The target was a DUF309 domain-containing protein from Bacillales.

Target sequence: MYPQAYIDYLAEFHGARDYFECHEILEDHWKKDPPGERKLHWVGLIQLAVALYHQRRNNFAGAERLMANSIRILASEKDAVESLGLDYSRFIELLRRTHQKIEAHSPYESIMLPIADEALIKACRKQCEKKSYEWGANAAPDAFIIDKHRLRDRTEVIAERDKQIKRRKKSRG

Starting minibinder sequence: SDKVSNALIKLVFDPDMFELSDEEAEAVVRKVAKEEGASDEETEEVIAIILKYKAKGSFTKFLFEHLQ

Here is the predicted structure of the unmutated complex.
Amino acid sequence: MYPQAYIDYLAEFHGARDYFECHEILEDHWKKDPPGERKLHWVGLIQLAVALYHQRRNNFAGAERLMANSIRILASEKDAVESLGLDYSRFIELLRRTHQKIEAHSPYESIMLPIADEALIKACRKQCEKKSYEWGANAAPDAFIIDKHRLRDRTEVIAERDKQIKRRKKSRG
Amino acid sequence: SDKVSNALIKLVFDPDMFELSDEEAEAVVRKVAKEEGASDEETEEVIAIILKYKAKGSFTKFLFEHLQ
Repeated sequence: MYPQAYIDYLAEFHGARDYFECHEILEDHWKKDPPGERKLHWVGLIQLAVALYHQRRNNFAGAERLMANSIRILASEKDAVESLGLDYSRFIELLRRTHQKIEAHSPYESIMLPIADEALIKACRKQCEKKSYEWGANAAPDAFIIDKHRLRDRTEVIAERDKQIKRRKKSRG
Repeated sequence: SDKVSNALIKLVFDPDMFELSDEEAEAVVRKVAKEEGASDEETEEVIAIILKYKAKGSFTKFLFEHLQ
């Protein structure tokens, strides 16, 4: 059985292409373990998603650094990668080719992680259906997803400011 | 800078950062920044970024805002 956070990560990764959300999902999962028990393979998968986020925004320097570190981690974690239902050799080769494209400043193109376990694919497709995502989508996501780290934070600041203004007006006695 | 970015990547998943005091976190940052060859000014920049996101409860968000 695969952790639900991993299935959710794969659905965001291959469906919405929401790499910011990929990072949020697995960071929360990774943090649930005590510090000495936290798994490196989650860190590798988080950095993979964040690398693609930066490539898509044309931050090739940031993307390259994160992809290189993701590859170092995941290449050293063969048993964990296979336990996550991925074809290890095809996975590492895909990441190395993607790293080369980032080094060459190639524009972002979506990728499909090589899932070897059909039961995992079925679970991920079911999650995509539930969220109204197209599994394997190639279309560019909207600007909110591409720049989510900035746009979500701005929305939160505006909402908190509005809340403070209302509190001051109502609570003055 | 390259040295600020390299230090941030190494610090992102330090297993204890959320549980360290600000003082303890700063000491870890100074060690990593020195290993990367960061200047004093670069080191203070890394400290400010780490403490900002430590206060927010999410270290990995600085990967989106401060990598070059």

All structures and binding outcomes described here were computed from modelled complexes, and none was measured.

## Round 1: Position 13

Replacing phenylalanine 13 with methionine in the binder produced looser predicted binding than the starting baseline. In helix 1, Phe13 had rested against target Trp30, Val43, Ile46 and Gln47. The variant could not be placed reliably, so a poorer fit of the flexible chain was only an inference. Phe13 stayed.

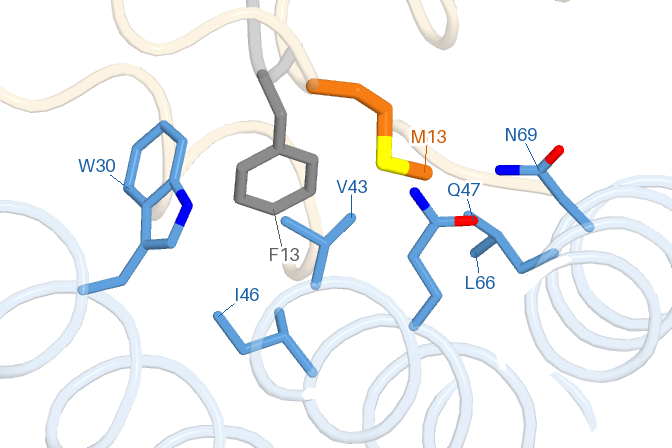
Phenylalanine 13 (gray) to methionine (orange), overlaid on the earlier pose, with target Trp30, Val43, Ile46 and Gln47 in blue. Here and below, any dashes link polar atoms that lie close in one sampled model; the text follows the consensus of the predictions, so the two can differ.

## Round 2: Position 67

The predicted affinity conferred by leucine 67 to lysine trailed the baseline's by far. Near the binder's C-terminus, Leu67 had touched target Leu66 and hydrogen-bonded through its backbone to Asn59. No dependable pose emerged for lysine, whose charge may have suited this nonpolar contact poorly. The replacement was dropped.

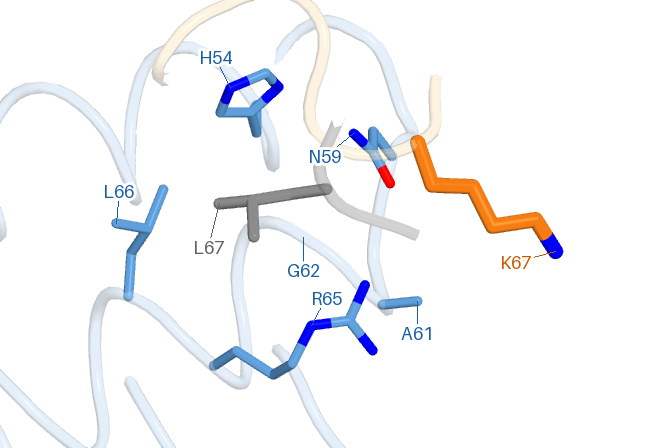
Leucine 67 to lysine, with target Asn59, Gly62, Arg65 and Leu66.

## Round 3: Position 18

With phenylalanine 18 changed to methionine, the binder was predicted to be comparable to the baseline. Loop residue Phe18 had leaned on target Lys31, whereas methionine found no lasting partner, suggesting that this contact contributed little. The baseline stood.

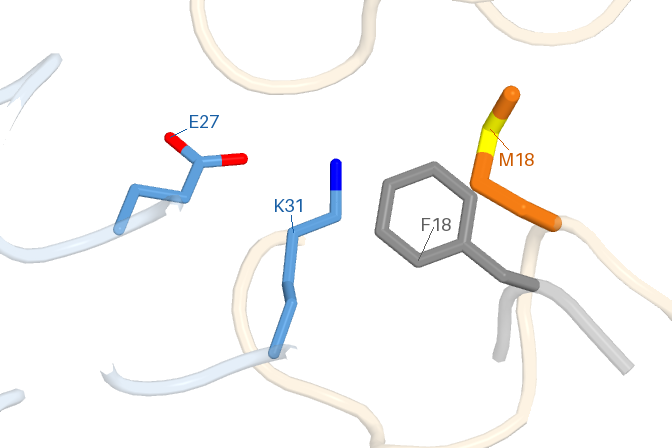
Phenylalanine 18 to methionine, with target Glu27 and Lys31.

## Round 4: Position 67

Leucine 67 to valine was assessed, and the binder outperformed the baseline in prediction. Val67 preserved the contacts with target Asn59 and Leu66 and added Gly62, where a shorter side chain plausibly nestled more easily. Elsewhere, binder Phe59 gained a backbone hydrogen bond to target Glu27, while binder Pro15 left target Pro35. This variant became the baseline.

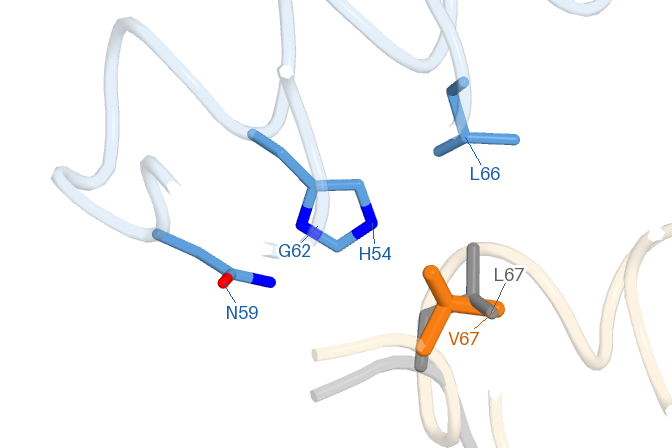
Leucine 67 to valine, with target His54, Asn59, Gly62 and Leu66.

## Round 5: Position 54

Lysine 54 to glutamate produced far looser predicted binding than the baseline. Lys54, in binder helix 3, had held no persistent target contact, and the variant had no reliable pose, so contacts did not explain the loss. Lysine was retained.

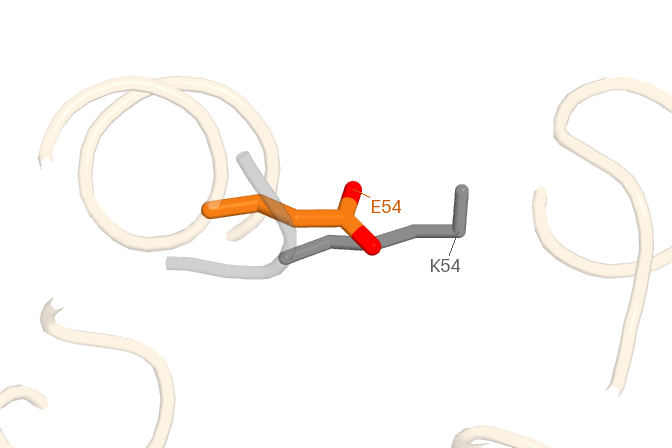
Lysine 54 to glutamate, overlaid on the earlier pose, with no target residue near enough to draw.

## Round 6: Positions 60 and 61

The computed affinity conferred by threonine 60 to alanine and lysine 61 to tyrosine fell far below the baseline's. Binder loop residue Thr60 had hydrogen-bonded to target His23 and Glu27; alanine, lacking a hydroxyl, merely touched His23. In helix 4, Tyr61 exchanged lysine's salt bridges with target Glu24 and Glu156 for a hydrogen bond to Arg152. Either loss could have mattered, and neither replacement was kept.

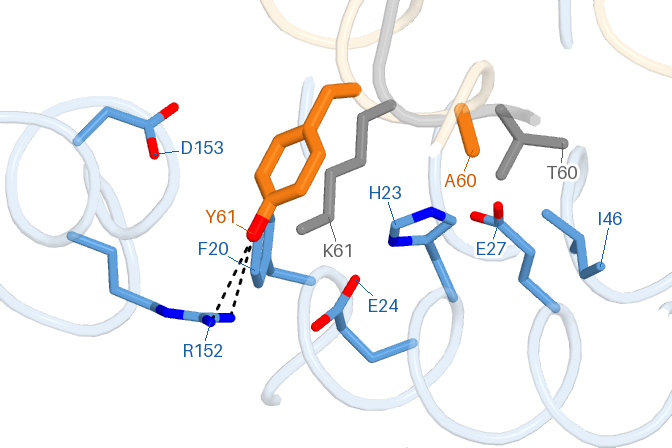
Threonine 60 to alanine and lysine 61 to tyrosine, with target Phe20, His23, Glu24, Glu27 and Arg152.

## Round 7: Position 9

The binder carrying isoleucine 9 to valine was a predicted match for the baseline. In helix 1, Ile9 had reached target Arg65, Leu66 and Asn69. Valine, one carbon smaller, reached only Asn69, apparently at little cost. Isoleucine remained.

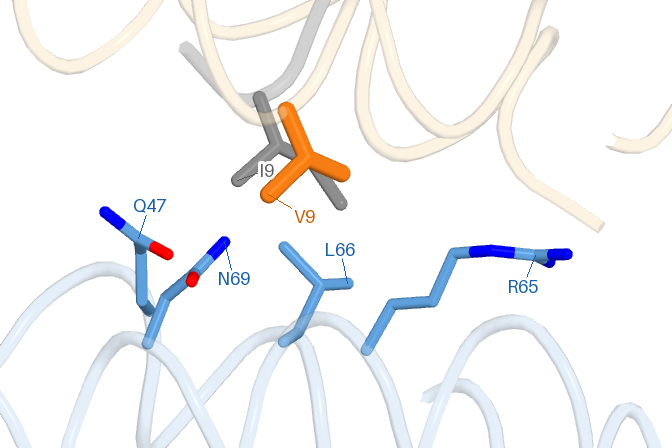
Isoleucine 9 to valine, with target Gln47, Arg65, Leu66 and Asn69.

## Round 8: Position 6

When asparagine 6 to aspartate was assessed, the modelled binder greatly underperformed the baseline. Asn6, in helix 1, had hydrogen-bonded to target Arg65. A carboxylate might seem a natural partner for arginine, but the variant gave no trustworthy pose and the loss went unexplained. Asn6 stayed.

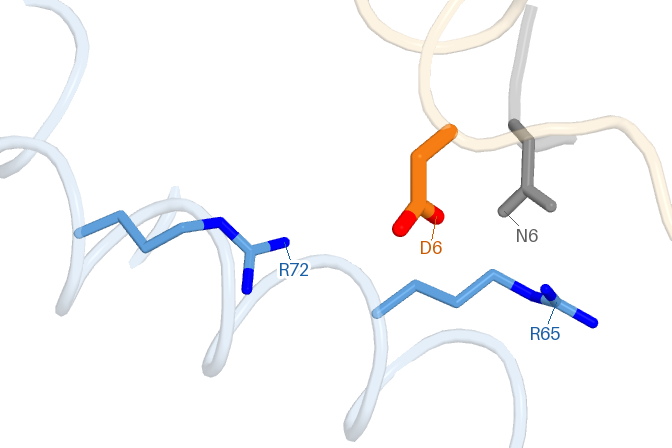
Asparagine 6 to aspartate, overlaid on the earlier pose, with target Arg65 and Arg72.

## Round 9: Position 13

Phenylalanine 13 to glutamine produced far tighter predicted binding than the baseline. In that baseline, the ring lay against target Val43, Asn69 and Ile73. Glutamine touched target Leu40 and Ile73 and hydrogen-bonded to Asn69 and Arg72, while binder Thr60 gained a backbone bond to target Glu27. The amide probably satisfied polar partners that neither phenylalanine nor methionine could. Gln13 was carried forward.

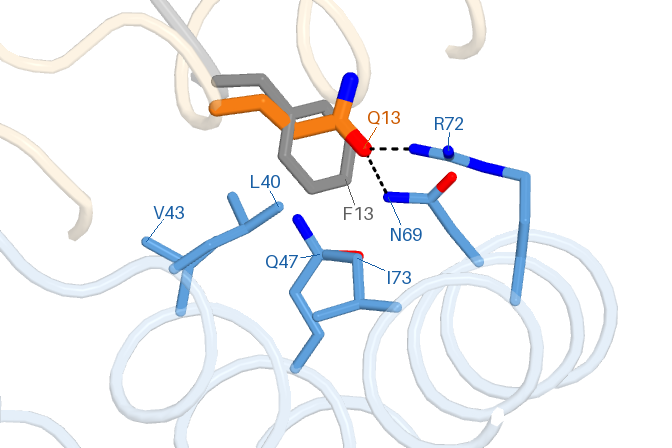
Phenylalanine 13 to glutamine, with target Leu40, Val43, Asn69, Arg72 and Ile73.

## Round 10: Positions 12 and 61

The predicted affinity conferred by valine 12 to serine and lysine 61 to glycine exceeded the baseline's. In helix 1, Val12 had only grazed target Trp30, Val43 and Gln47, whereas serine hydrogen-bonded to Gln47. Gly61 gave up lysine's packing against target Phe20 and His23 and its salt bridge, in this baseline, to Asp153. Binder Phe59 also settled against target Glu27. Both replacements were kept, their separate contributions unknown.

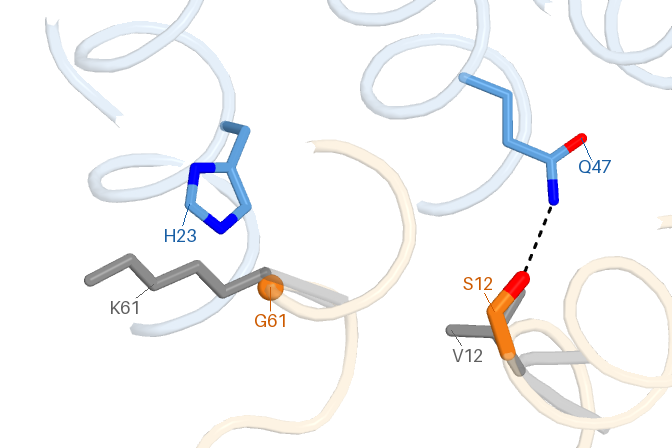
Valine 12 to serine and lysine 61 to glycine, with the old binder overlaid on the new pose beside target His23 and Gln47.

## Round 11: Position 65

With glutamate 65 changed to glutamine, the binder was predicted to be weaker than the baseline. Glu65, in helix 4, had scarcely reached target His149. Glutamine packed against it and hydrogen-bonded to target Asp153, and binder Ser58 gained a bond to target Glu27. These added contacts did not account for the decline, and Glu65 stayed.

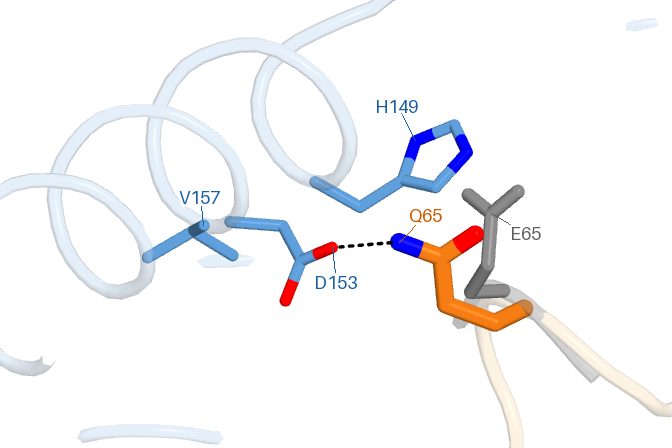
Glutamate 65 to glutamine, with target His149, Asp153 and Val157.

## Round 12: Position 41

Glutamate 41 to tryptophan was assessed, and the modelled binder performed like the baseline. Neither side chain engaged the target consistently from helix 3, which probably explained the tolerance of so large a change. It was not adopted.

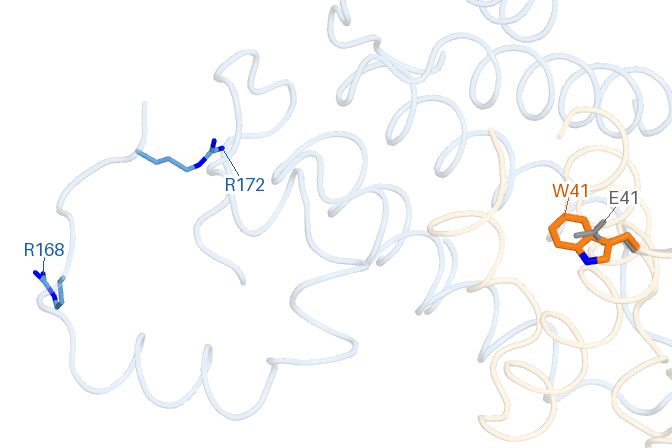
Glutamate 41 to tryptophan, with target Arg168 and Arg172.

## Round 13: Positions 2 and 63

Aspartate 2 to glutamine, together with leucine 63 to glutamine, produced looser predicted binding than the baseline. In helix 1, Gln2 still touched target Arg65 but lacked the salt bridge. In helix 4, Gln63 kept leucine's contacts with target His54 and Leu66 and added a hydrogen bond to Gln47. The lost charge pair or the cost of partly burying an amide may have been responsible. Both were discarded.

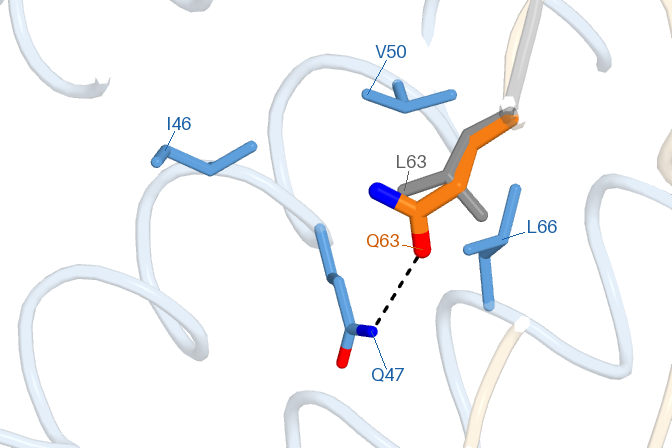
Leucine 63 to glutamine, with target Ile46, Gln47, Val50 and Leu66.

## Round 14: Position 13

The computed affinity conferred by glutamine 13 to glutamate roughly equalled the baseline's. Glutamate kept the hydrogen bond to target Asn69, turned the bond to Arg72 into a salt bridge, and lay against Leu40 and Ile73. A polar group of this reach seemed to matter more than its charge. Gln13 remained.

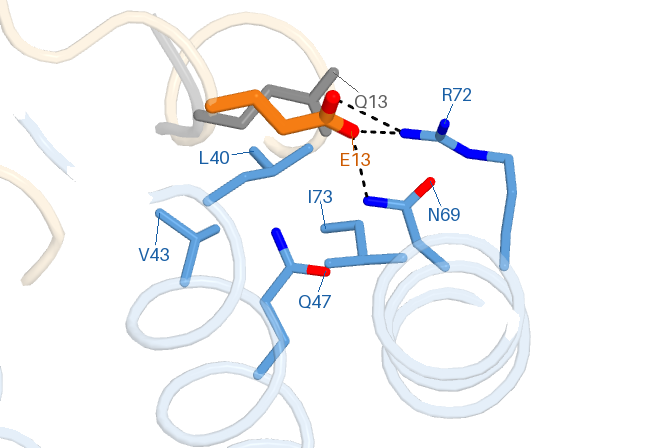
Glutamine 13 to glutamate, with target Leu40, Asn69, Arg72 and Ile73.

## Round 15: Positions 2 and 59

The binder carrying aspartate 2 to alanine and phenylalanine 59 to isoleucine was predicted to be stronger than the baseline. Ala2 surrendered the salt bridge to target Arg65. Loop residue Ile59 kept the backbone bond to target Glu27 and contact with Trp30, but shed the ring's packing against Glu27 and Lys31. Binder Phe18 now reached target Glu27 and Trp30, perhaps using vacated room; binder Gln13 gained target Val43, and binder Pro15 left Trp30. The pair entered the baseline, with neither individually credited.

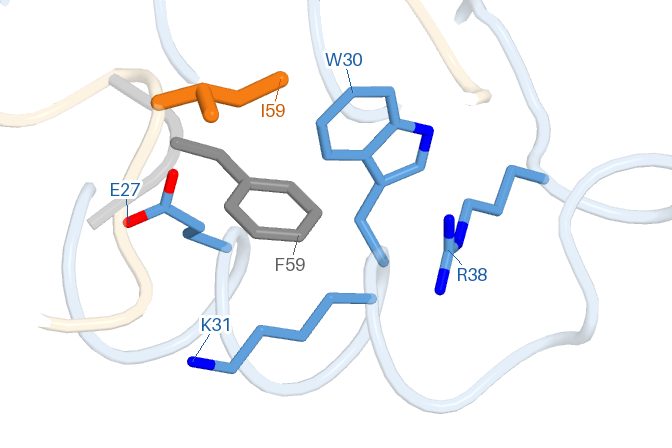
Phenylalanine 59 to isoleucine, with target Glu27, Trp30, Lys31 and Arg38.

## Round 16: Positions 12 and 18

Serine 12 to methionine and phenylalanine 18 to tyrosine were assessed together, and the modelled binder fell far short of the baseline. Ser12's hydrogen bond to target Gln47 vanished, as did Phe18's packing against target Glu27, Trp30 and Lys31. Neither larger replacement held a stable contact, possibly because added bulk disturbed the fit. The baseline was unchanged.

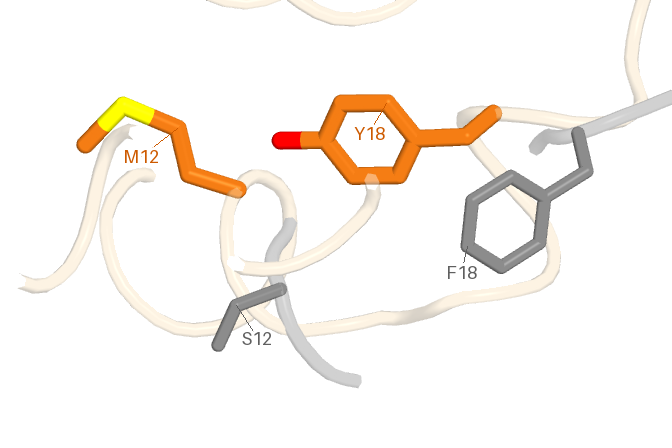
Serine 12 to methionine and phenylalanine 18 to tyrosine, with the old binder overlaid on the new pose and no target residue near enough to draw.

## Round 17: Positions 59 and 64

Isoleucine 59 to arginine with phenylalanine 64 to tyrosine produced looser predicted binding than the baseline. Arg59 kept isoleucine's contacts and added packing against target Glu27, while binder Phe18 lost target Glu27 and Trp30, and binder Gln13 lost target Val43. In helix 4, Tyr64 stayed among target Phe20, His23, Val50 and Tyr53, reached His149, and traded packing against Tyr19 for a hydrogen bond to its backbone. Crowding by arginine or burial of the hydroxyl could have been costly. Neither was kept.

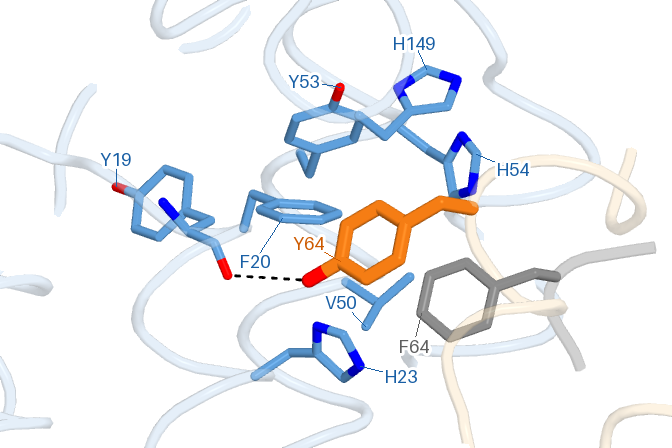
Phenylalanine 64 to tyrosine, with target Tyr19, Phe20, His23, Val50, Tyr53 and His149.

## What the predictions favored

The best design was that of round 15, which ranked far above the start in predicted binding and carried Ala2, Ser12, Gln13, Ile59, Gly61 and Val67.

Final sequence: SAKVSNALIKLSQDPDMFELSDEEAEAVVRKVAKEEGASDEETEEVIAIILKYKAKGSITGFLFEHVQ

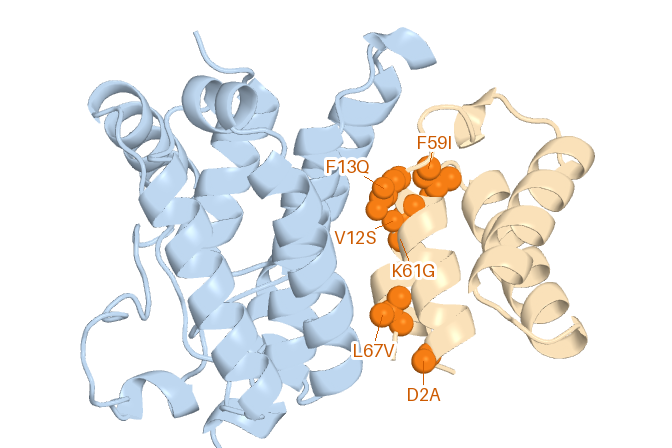
The final complex, with the target pale blue, the binder pale orange and side chains differing from the start as orange spheres.

Along binder helix 1, the predictions favored glutamine or glutamate at position 13, facing target Asn69 and Arg72, and accepted isoleucine or valine at 9. A small polar residue at 12, bonded to target Gln47, featured in the best design, though it was never tested alone.

In the binder's loops, the favored arrangement offered hydrogen bonds from Ser58, Thr60 and the backbone of 59 to target Glu27, with nonpolar residues at 18 and 59 against target Trp30. Toward the C-terminus, it placed Leu63 against target Val50 and Leu66, Phe64 among the target's aromatic rings, and a compact valine at 67 beside target Gly62.

The predictions disfavored aspartate at binder position 6, methionine or phenylalanine at 13, glutamate at 54, glutamine at 65 and lysine at 67. Paired replacements cautioned, less specifically, against removing the hydroxyl at 60, enlarging 12 and 18, or adding polarity at 59, 63 and 64.